Client: My target is dephospho-CoA kinase: MIIGITGKNGSGKTEVANYLKLKGFEYISLSDILREEAKKRNIRENRENLRNLGNELRKKFGPGILAELALKKIKPDKNYCVDSIRNPNEIAELRKIKNFLLIGIKAKIELRYKRVLDRGRIGDNISFEKFKELEEKENSKEEEKQQLDKCLKIADKIIENNGTIEELHRKIDKILSSLT

My starting minibinder is: NSNLSADEVQMEMEDFVDDLEDIAEDLIAEPEFKNYSSQQQSMARQALRRIKRVKREGVTYASYEYLRALGAALYDAVFEGGSADAAEALLAQ

This is the structural model for those sequences.
């Protein structure tokens, strides 16, 4: 069984992924697949280099390439949670597996805002040795937002994550029980 | 995370600024946004402009801390019934 998770920032994807791990799911992040490719190529893993590598791979091998690479890691007798799904072409690749379910995670803007603020805290022991100037970034922010909206629209199940962690776990348990 | 490399810390700061931009854009796009006070609407739009400027100039620790404080002050003013004073003071910088 493969469960894909998608949602906007602050929707609670991490909490869903963590609960699926507790339920015995293996974890694959498409962002980690990209980091592995960077390591193979001796590319320094900063934001700009990872973005450029991702764009190069998608241009050369197709927009679903990270999902295609992730599928090569899948073992037939194991359950997987696939995280960092950013576009519908990645979903199309994952749906080639018969037992794939896409869960879309939504939350009210107030809760997403609070969760983003809370996650933005860096621990007291982190020190910054340098200020870094990055090359100018031209991102299609509008295109990225449109792709995430499309992912949510084609989800097989939607979780509204506006309550407690216990309520979230119950919603996940209900979905998991419906698969058996 | 106390074990993050300098590059990982930079990426965490950049991810936060990106996330804050997305939140500000989504907040302004909400149908309910027109029901916020004129002051709250103005502060949210000003905050978004500050976020975009920081992204163009490059995220530093100082600009990251500034946006974290601004985001928290705006959240308090909009959602917690707090005063706008802190957010306005930060926007005046």
């Amino acid at each position: 069984m493969i469960i894909g998770i998608t949602g906007k920032n602050g929707s609670g994807k991490t909490e869903v992924a963590n609960y699926l791990k507790l339920k015995g799911f293996e974890y694959i992040s498409l962002s980690d697949i990209l980091r592995e490719e960077a390591k193979k190529r001796n590319i320094r893993e900063n934001r700009e280099n990872l973005r450029n590598l991702g764009n190069e791979l998608r241009k050369k091998f197709g927009p679903g390439i990270l999902a295609e690479l992730a599928l090569k890691k899948i073992k037939p007798d194991k359950n997987y949670c696939v995280d960092s799904i950013r576009n519908p072409n990645e979903i199309a690749e994952l749906r080639k597996i018969k037992n794939f379910l896409l869960i879309g995670i939504k939350a009210k803007i107030e809760l997403r805002y609070k969760r983003v603020l809370d996650r933005g805290r860096i621990g007291d022991n982190i020190s910054f040795e340098k200020f870094k100037e990055l090359e100018e970034k031209e991102n299609s922010k509008e295109e990225e937002k449109q792709q995430l909206d499309k992912c949510l629209k084609i989800a097989d199940k939607i979780i509204e994550n506006n309550g407690t962690i216990e309520e979230l776990h119950r919603k996940i348990d209900k979905i998991l029980s419906s698969l058996t | 995370n106390s074990n993050l490399s300098a590059d990982e810390v930079q990426m965490e700061m950049e991810d936060f600024v990106d996330d804050l931009e997305d939140i500000a854009e989504d907040l302004i796009a909400e149908p309910e946004f027109k029901n916020y006070s004129s002051q709250q609407q103005s502060m949210a739009r000003q905050a978004l402009r500050r976020i975009k400027r920081v992204k163009r100039e490059g995220v530093t620790y100082a600009s990251y801390e500034y946006l974290r404080a601004l985001g928290a002050a705006l959240y308090d003013a909009v959602f917690e019934g707090g005063s706008a004073d802190a957010a306005e003071a930060l926007l005046a910088q």

What is the site like?

Consultant: Binder helices 1 and 4 cover a target helix bearing I109, Y113, V116 and L117, while acidic binder residues pair with the target's R47, R112, R119, K141 and K145. Every structure and outcome here is computed, not measured.

Client: What's the likely effect of the first trial, L27→Y + A62→F?

Consultant: Likely a large loss in binding. Binder L27 rests against target I109, while A62 has no stable partner. The variant has no reliable pose; the added bulk may fit poorly, but neither substitution can be singled out.

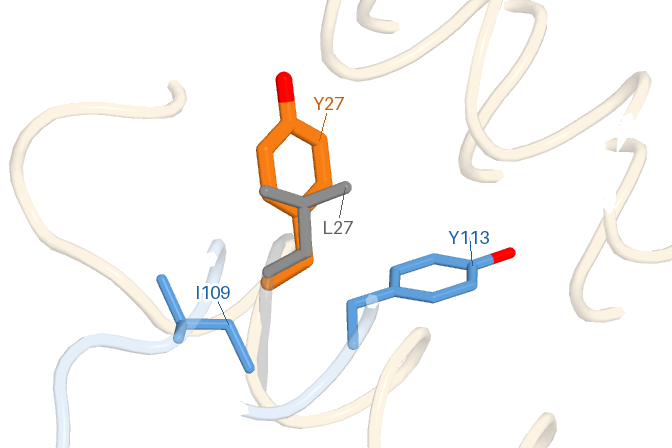
L27→Y near target I109 and Y113, with the old side chain gray, the new one orange and target residues blue. Each close-up shows one of several predicted models, with close polar atoms joined by dashes; the discussion ignores those that don't recur across predictions.

Client: Would G71→A make the binder better?

Consultant: Probably not; it looks unchanged. Either residue hydrogen-bonds to target Y113 through its backbone, so the methyl seems tolerated, though some contacts elsewhere disappear.

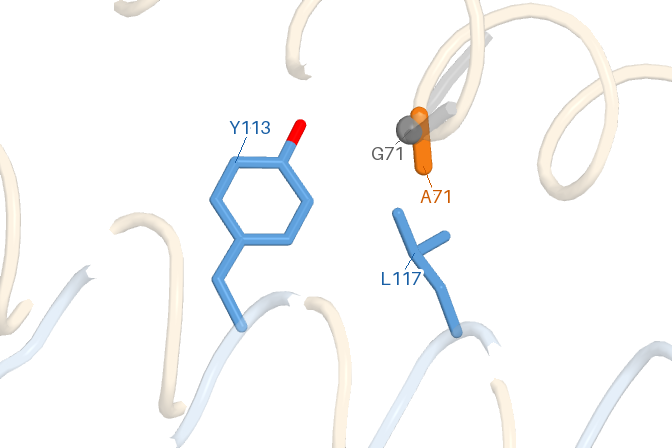
G71→A near target Y113 and L117.

Client: Does I23→F + Y75→N make it a weaker binder?

Consultant: Yes, it is predicted to be far weaker. Binder I23 nestles among target I109, R112, Y113 and V116, and binder Y75 covers target E110, Y113, K114 and L117. No dependable pose emerges. Crowding at 23 or lost nonpolar surface at 75 could be responsible.

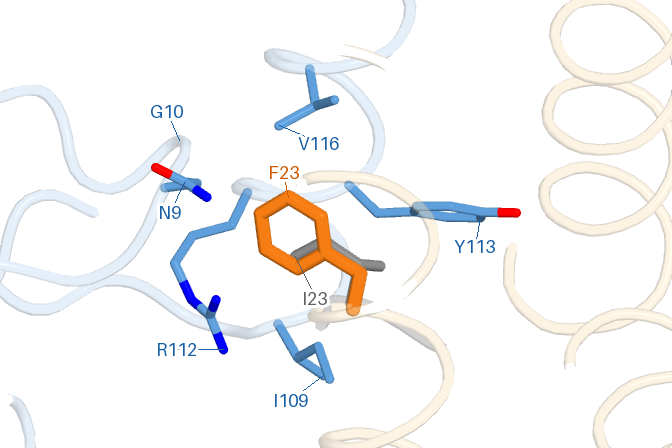
I23→F near target I109, R112, Y113 and V116.

Client: What's the likely effect of D7→N?

Consultant: Likely no real change. Neutralizing D7 removes its salt bridge to target R44, but the pose shifts and binder E14 pairs with that arginine, perhaps compensating.

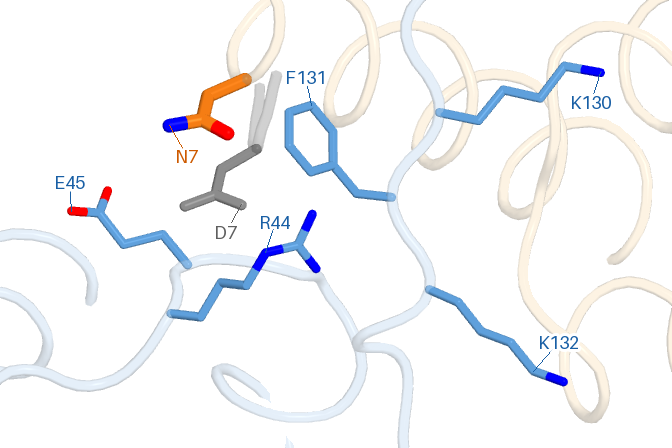
D7→N near target R44 and E45.

Client: Would D19→W + D26→Y improve the binder?

Consultant: Probably not; it looks worse. Binder D19 hydrogen-bonds to target N9 and pairs with R119, while binder D26 pairs with target K8, R112 and K145. The new pose is uncertain, but neutral rings cannot replace those salt bridges.

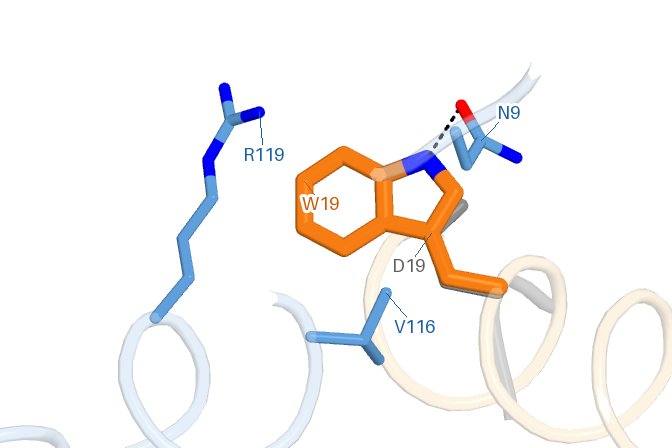
D19→W near target N9, V116 and R119.

Client: Does R68→F weaken binding?

Consultant: No, predicted binding is stronger. The arginine only grazes target L117, G120 and R121, whereas phenylalanine packs against them. A ring plausibly suits that leucine and exposed backbone better than a positive charge beside R121. Binder M13 and Y64 also gain contacts with target I122. This becomes the incumbent, the design that subsequent substitutions build on.

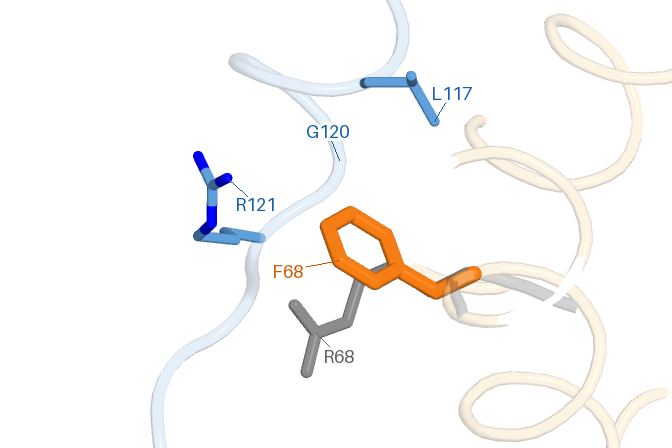
R68→F near target L117, G120 and R121.

Client: What's the likely effect of Y61→R + Y75→L?

Consultant: Likely a gain in binding, and both join the incumbent. Position 61 leaves target F131 and brushes D124, an opposite charge. Binder L75 retains packing with target Y113, K114 and L117, but loses the E110 contact and the hydrogen bond to Y113. Either substitution could supply the gain.

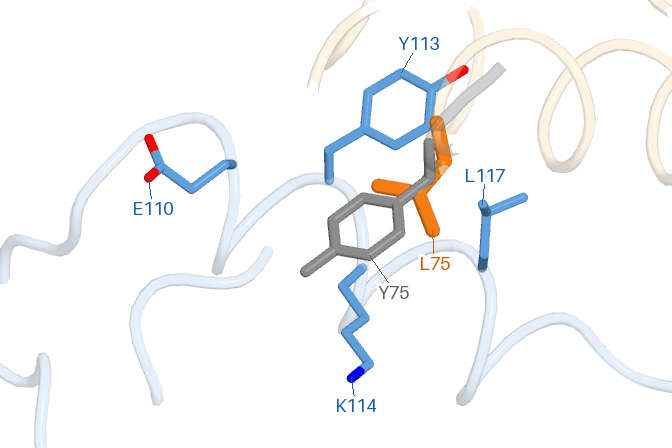
Y75→L near target E110, Y113, K114 and L117.

Client: Would D19→M + E30→K make the binder better?

Consultant: Probably not; it looks much worse. Methionine lies against target N9, V116 and R119 but forfeits aspartate's hydrogen bond and salt bridge. Position 30 still touches target I109, though binder L27 no longer does. Losing D19's polar contacts is a plausible cause, but the charge reversal at 30 may contribute.

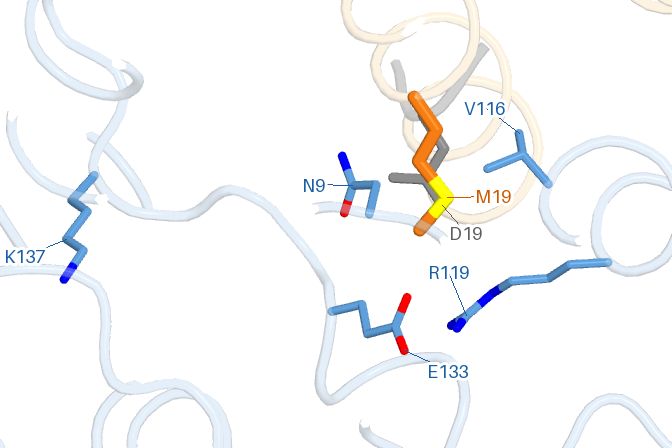
D19→M near target N9, V116 and R119.

Client: Does E14→Y + L75→F make it a weaker binder?

Consultant: No, modelled binding is about the same, so the incumbent stays. Binder E14 hardly reaches target R47; in a shifted pose, tyrosine meets R47 and F131 and hydrogen-bonds to L134's backbone. Binder F75 regains target E110 and the backbone hydrogen bond to Y113. Losses elsewhere, including binder Y64's bond to target I122, may cancel these additions.

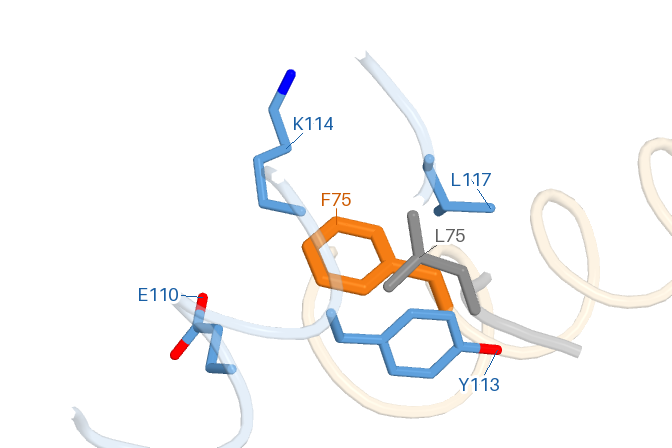
L75→F near target E110, Y113, K114 and L117.

Client: What's the likely effect of E14→Y alone?

Consultant: Likely a loss in binding. Tyrosine makes fuller contact with target R47, but the pose moves, and binder D18 and L27 lose their packing against target R47 and I109, respectively. By comparison, F75 seems to offset this cost in the previous trial.

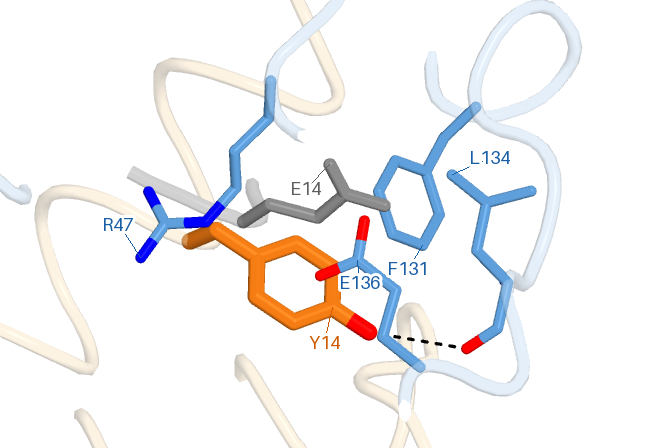
E14→Y near target R47, F131, L134 and E136.

Client: Would V9→A + E14→Y make the binder better?

Consultant: Probably, yes, and both enter the incumbent. Alanine settles against target I126, which valine only skims, and tyrosine lies against target R47 and E133. Since E14→Y alone fares worse, V9→A makes the difference in this pairing. Perhaps the smaller side chain lets helix 1 seat the tyrosine better.

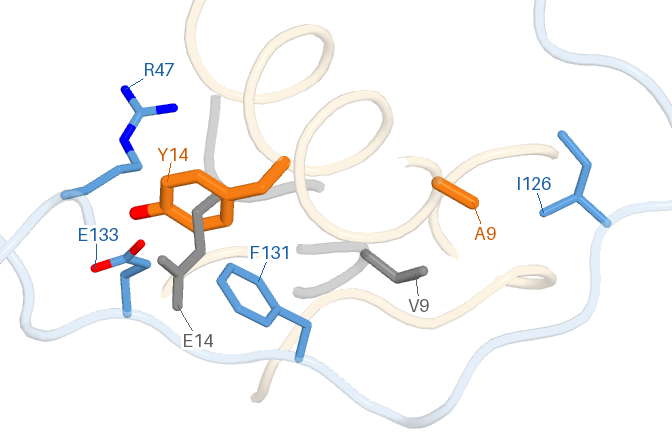
V9→A + E14→Y near target R47, I126, F131 and E133.

Client: Does R61→E + E80→D weaken binding?

Consultant: Yes, it is expected to be much weaker. In the incumbent, R61 now forms a salt bridge with target D124 and a hydrogen bond to G123's backbone. Glutamate loses both and touches target F128 instead. Position 80 stays near the like charge of target E110 either way, so the reversal at 61 is the likelier cause, though it isn't isolated.

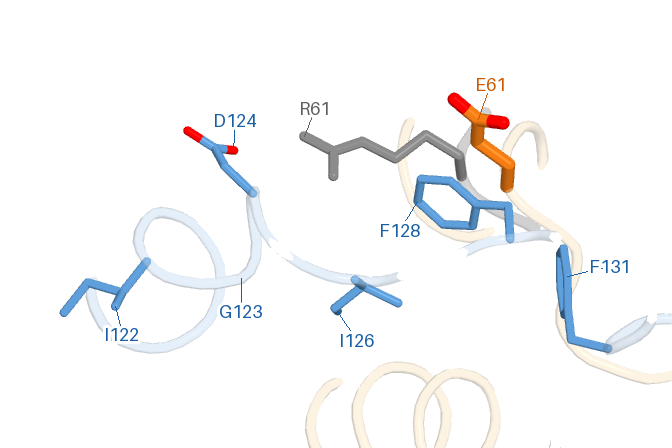
R61→E near target G123, D124 and F128.

Client: What's the likely effect of Q10→D + F68→Q?

Consultant: Likely a large loss in binding. Position 10 lets go of target F128 and F131, while position 68 trades its packing for a hydrogen bond to target G120's backbone. Binder R61 and Y64 also lose their bonds to target G123 and I122. Reduced packing at either position could explain it.

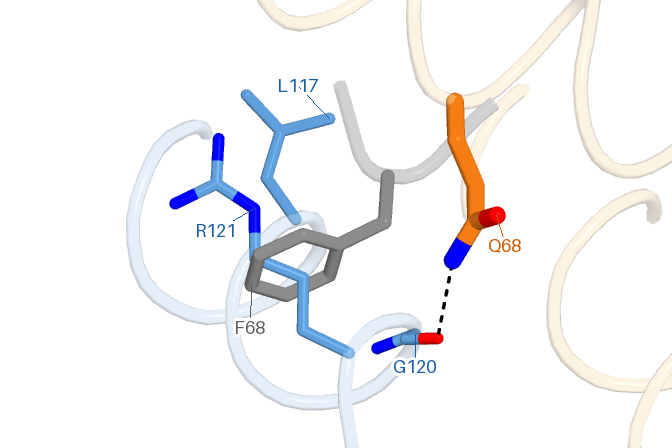
F68→Q near target L117, G120 and R121.

Client: Would R61→Y improve the binder?

Consultant: Probably not; it looks far worse. Restoring the original tyrosine leaves no trustworthy pose. This single substitution shows that arginine matters in the incumbent, presumably through target G123 and D124, although earlier designs accommodate tyrosine.

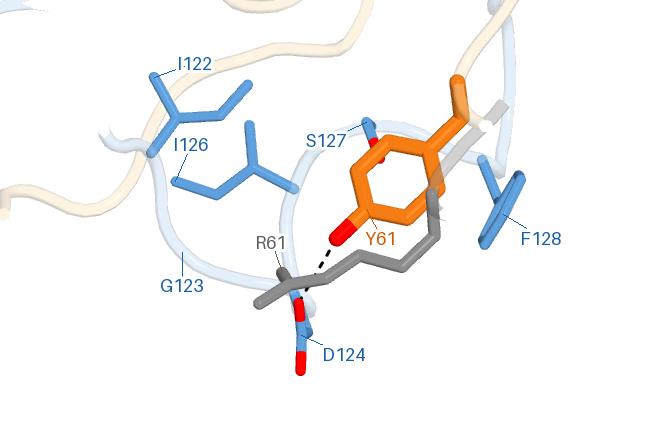
R61→Y near target G123, D124 and F128.

Client: Does E57→Q + Y64→W make it a weaker binder?

Consultant: Yes, weaker in the prediction. Binder Y64 hydrogen-bonds to the backbone of target G120 and I122. Tryptophan, lacking that hydroxyl, leans on target D124 and F128 in a shifted pose. Position 57 goes from no stable contact to grazing target K137. The lost hydrogen bonds may explain the drop, but the substitutions aren't separated.

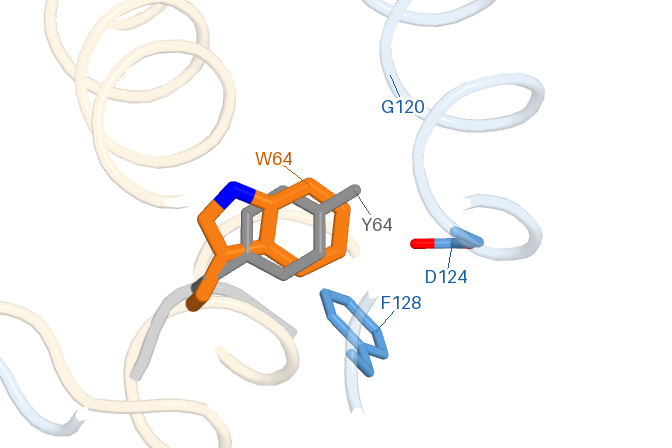
Y64→W near target G120, D124 and F128, with the old binder laid onto the new pose.

Client: Which design is best overall?

Consultant: The incumbent, carrying V9→A + E14→Y + Y61→R + R68→F + Y75→L, is predicted to bind far better than the start, with a confidently modelled interface. Its sequence is: NSNLSADEAQMEMYDFVDDLEDIAEDLIAEPEFKNYSSQQQSMARQALRRIKRVKREGVTRASYEYLFALGAALLDAVFEGGSADAAEALLAQ

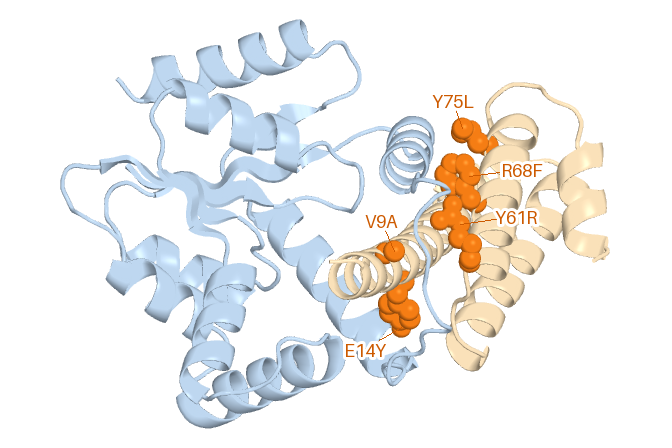
The final complex, with the target pale blue, the binder pale orange and side chains that differ from the start as orange spheres.

Client: So what does this target want from a binder?

Consultant: The predictions favor nonpolar side chains along the target stretch from I109 to R121, supplied by binder F16, I23, L27, F68, L75 and F79. The evidence is clearest for F68, while position 75 accepts leucine or an aromatic ring.

They also favor acids on binder helix 1, notably D19 and D26, facing target R119, R112 and K145. Around target G120 to D124, they favor binder R61 for its charge and both R61 and Y64 for hydrogen bonds to the backbone. Tyrosine at binder position 14 comes out ahead only alongside the small A9.

Avoid tyrosine or an acid in place of R61. Be wary, too, of removing those helix 1 acids, enlarging positions 23, 27 or 64, or placing polar amides at 68 or 75, though these warnings rest on paired substitutions.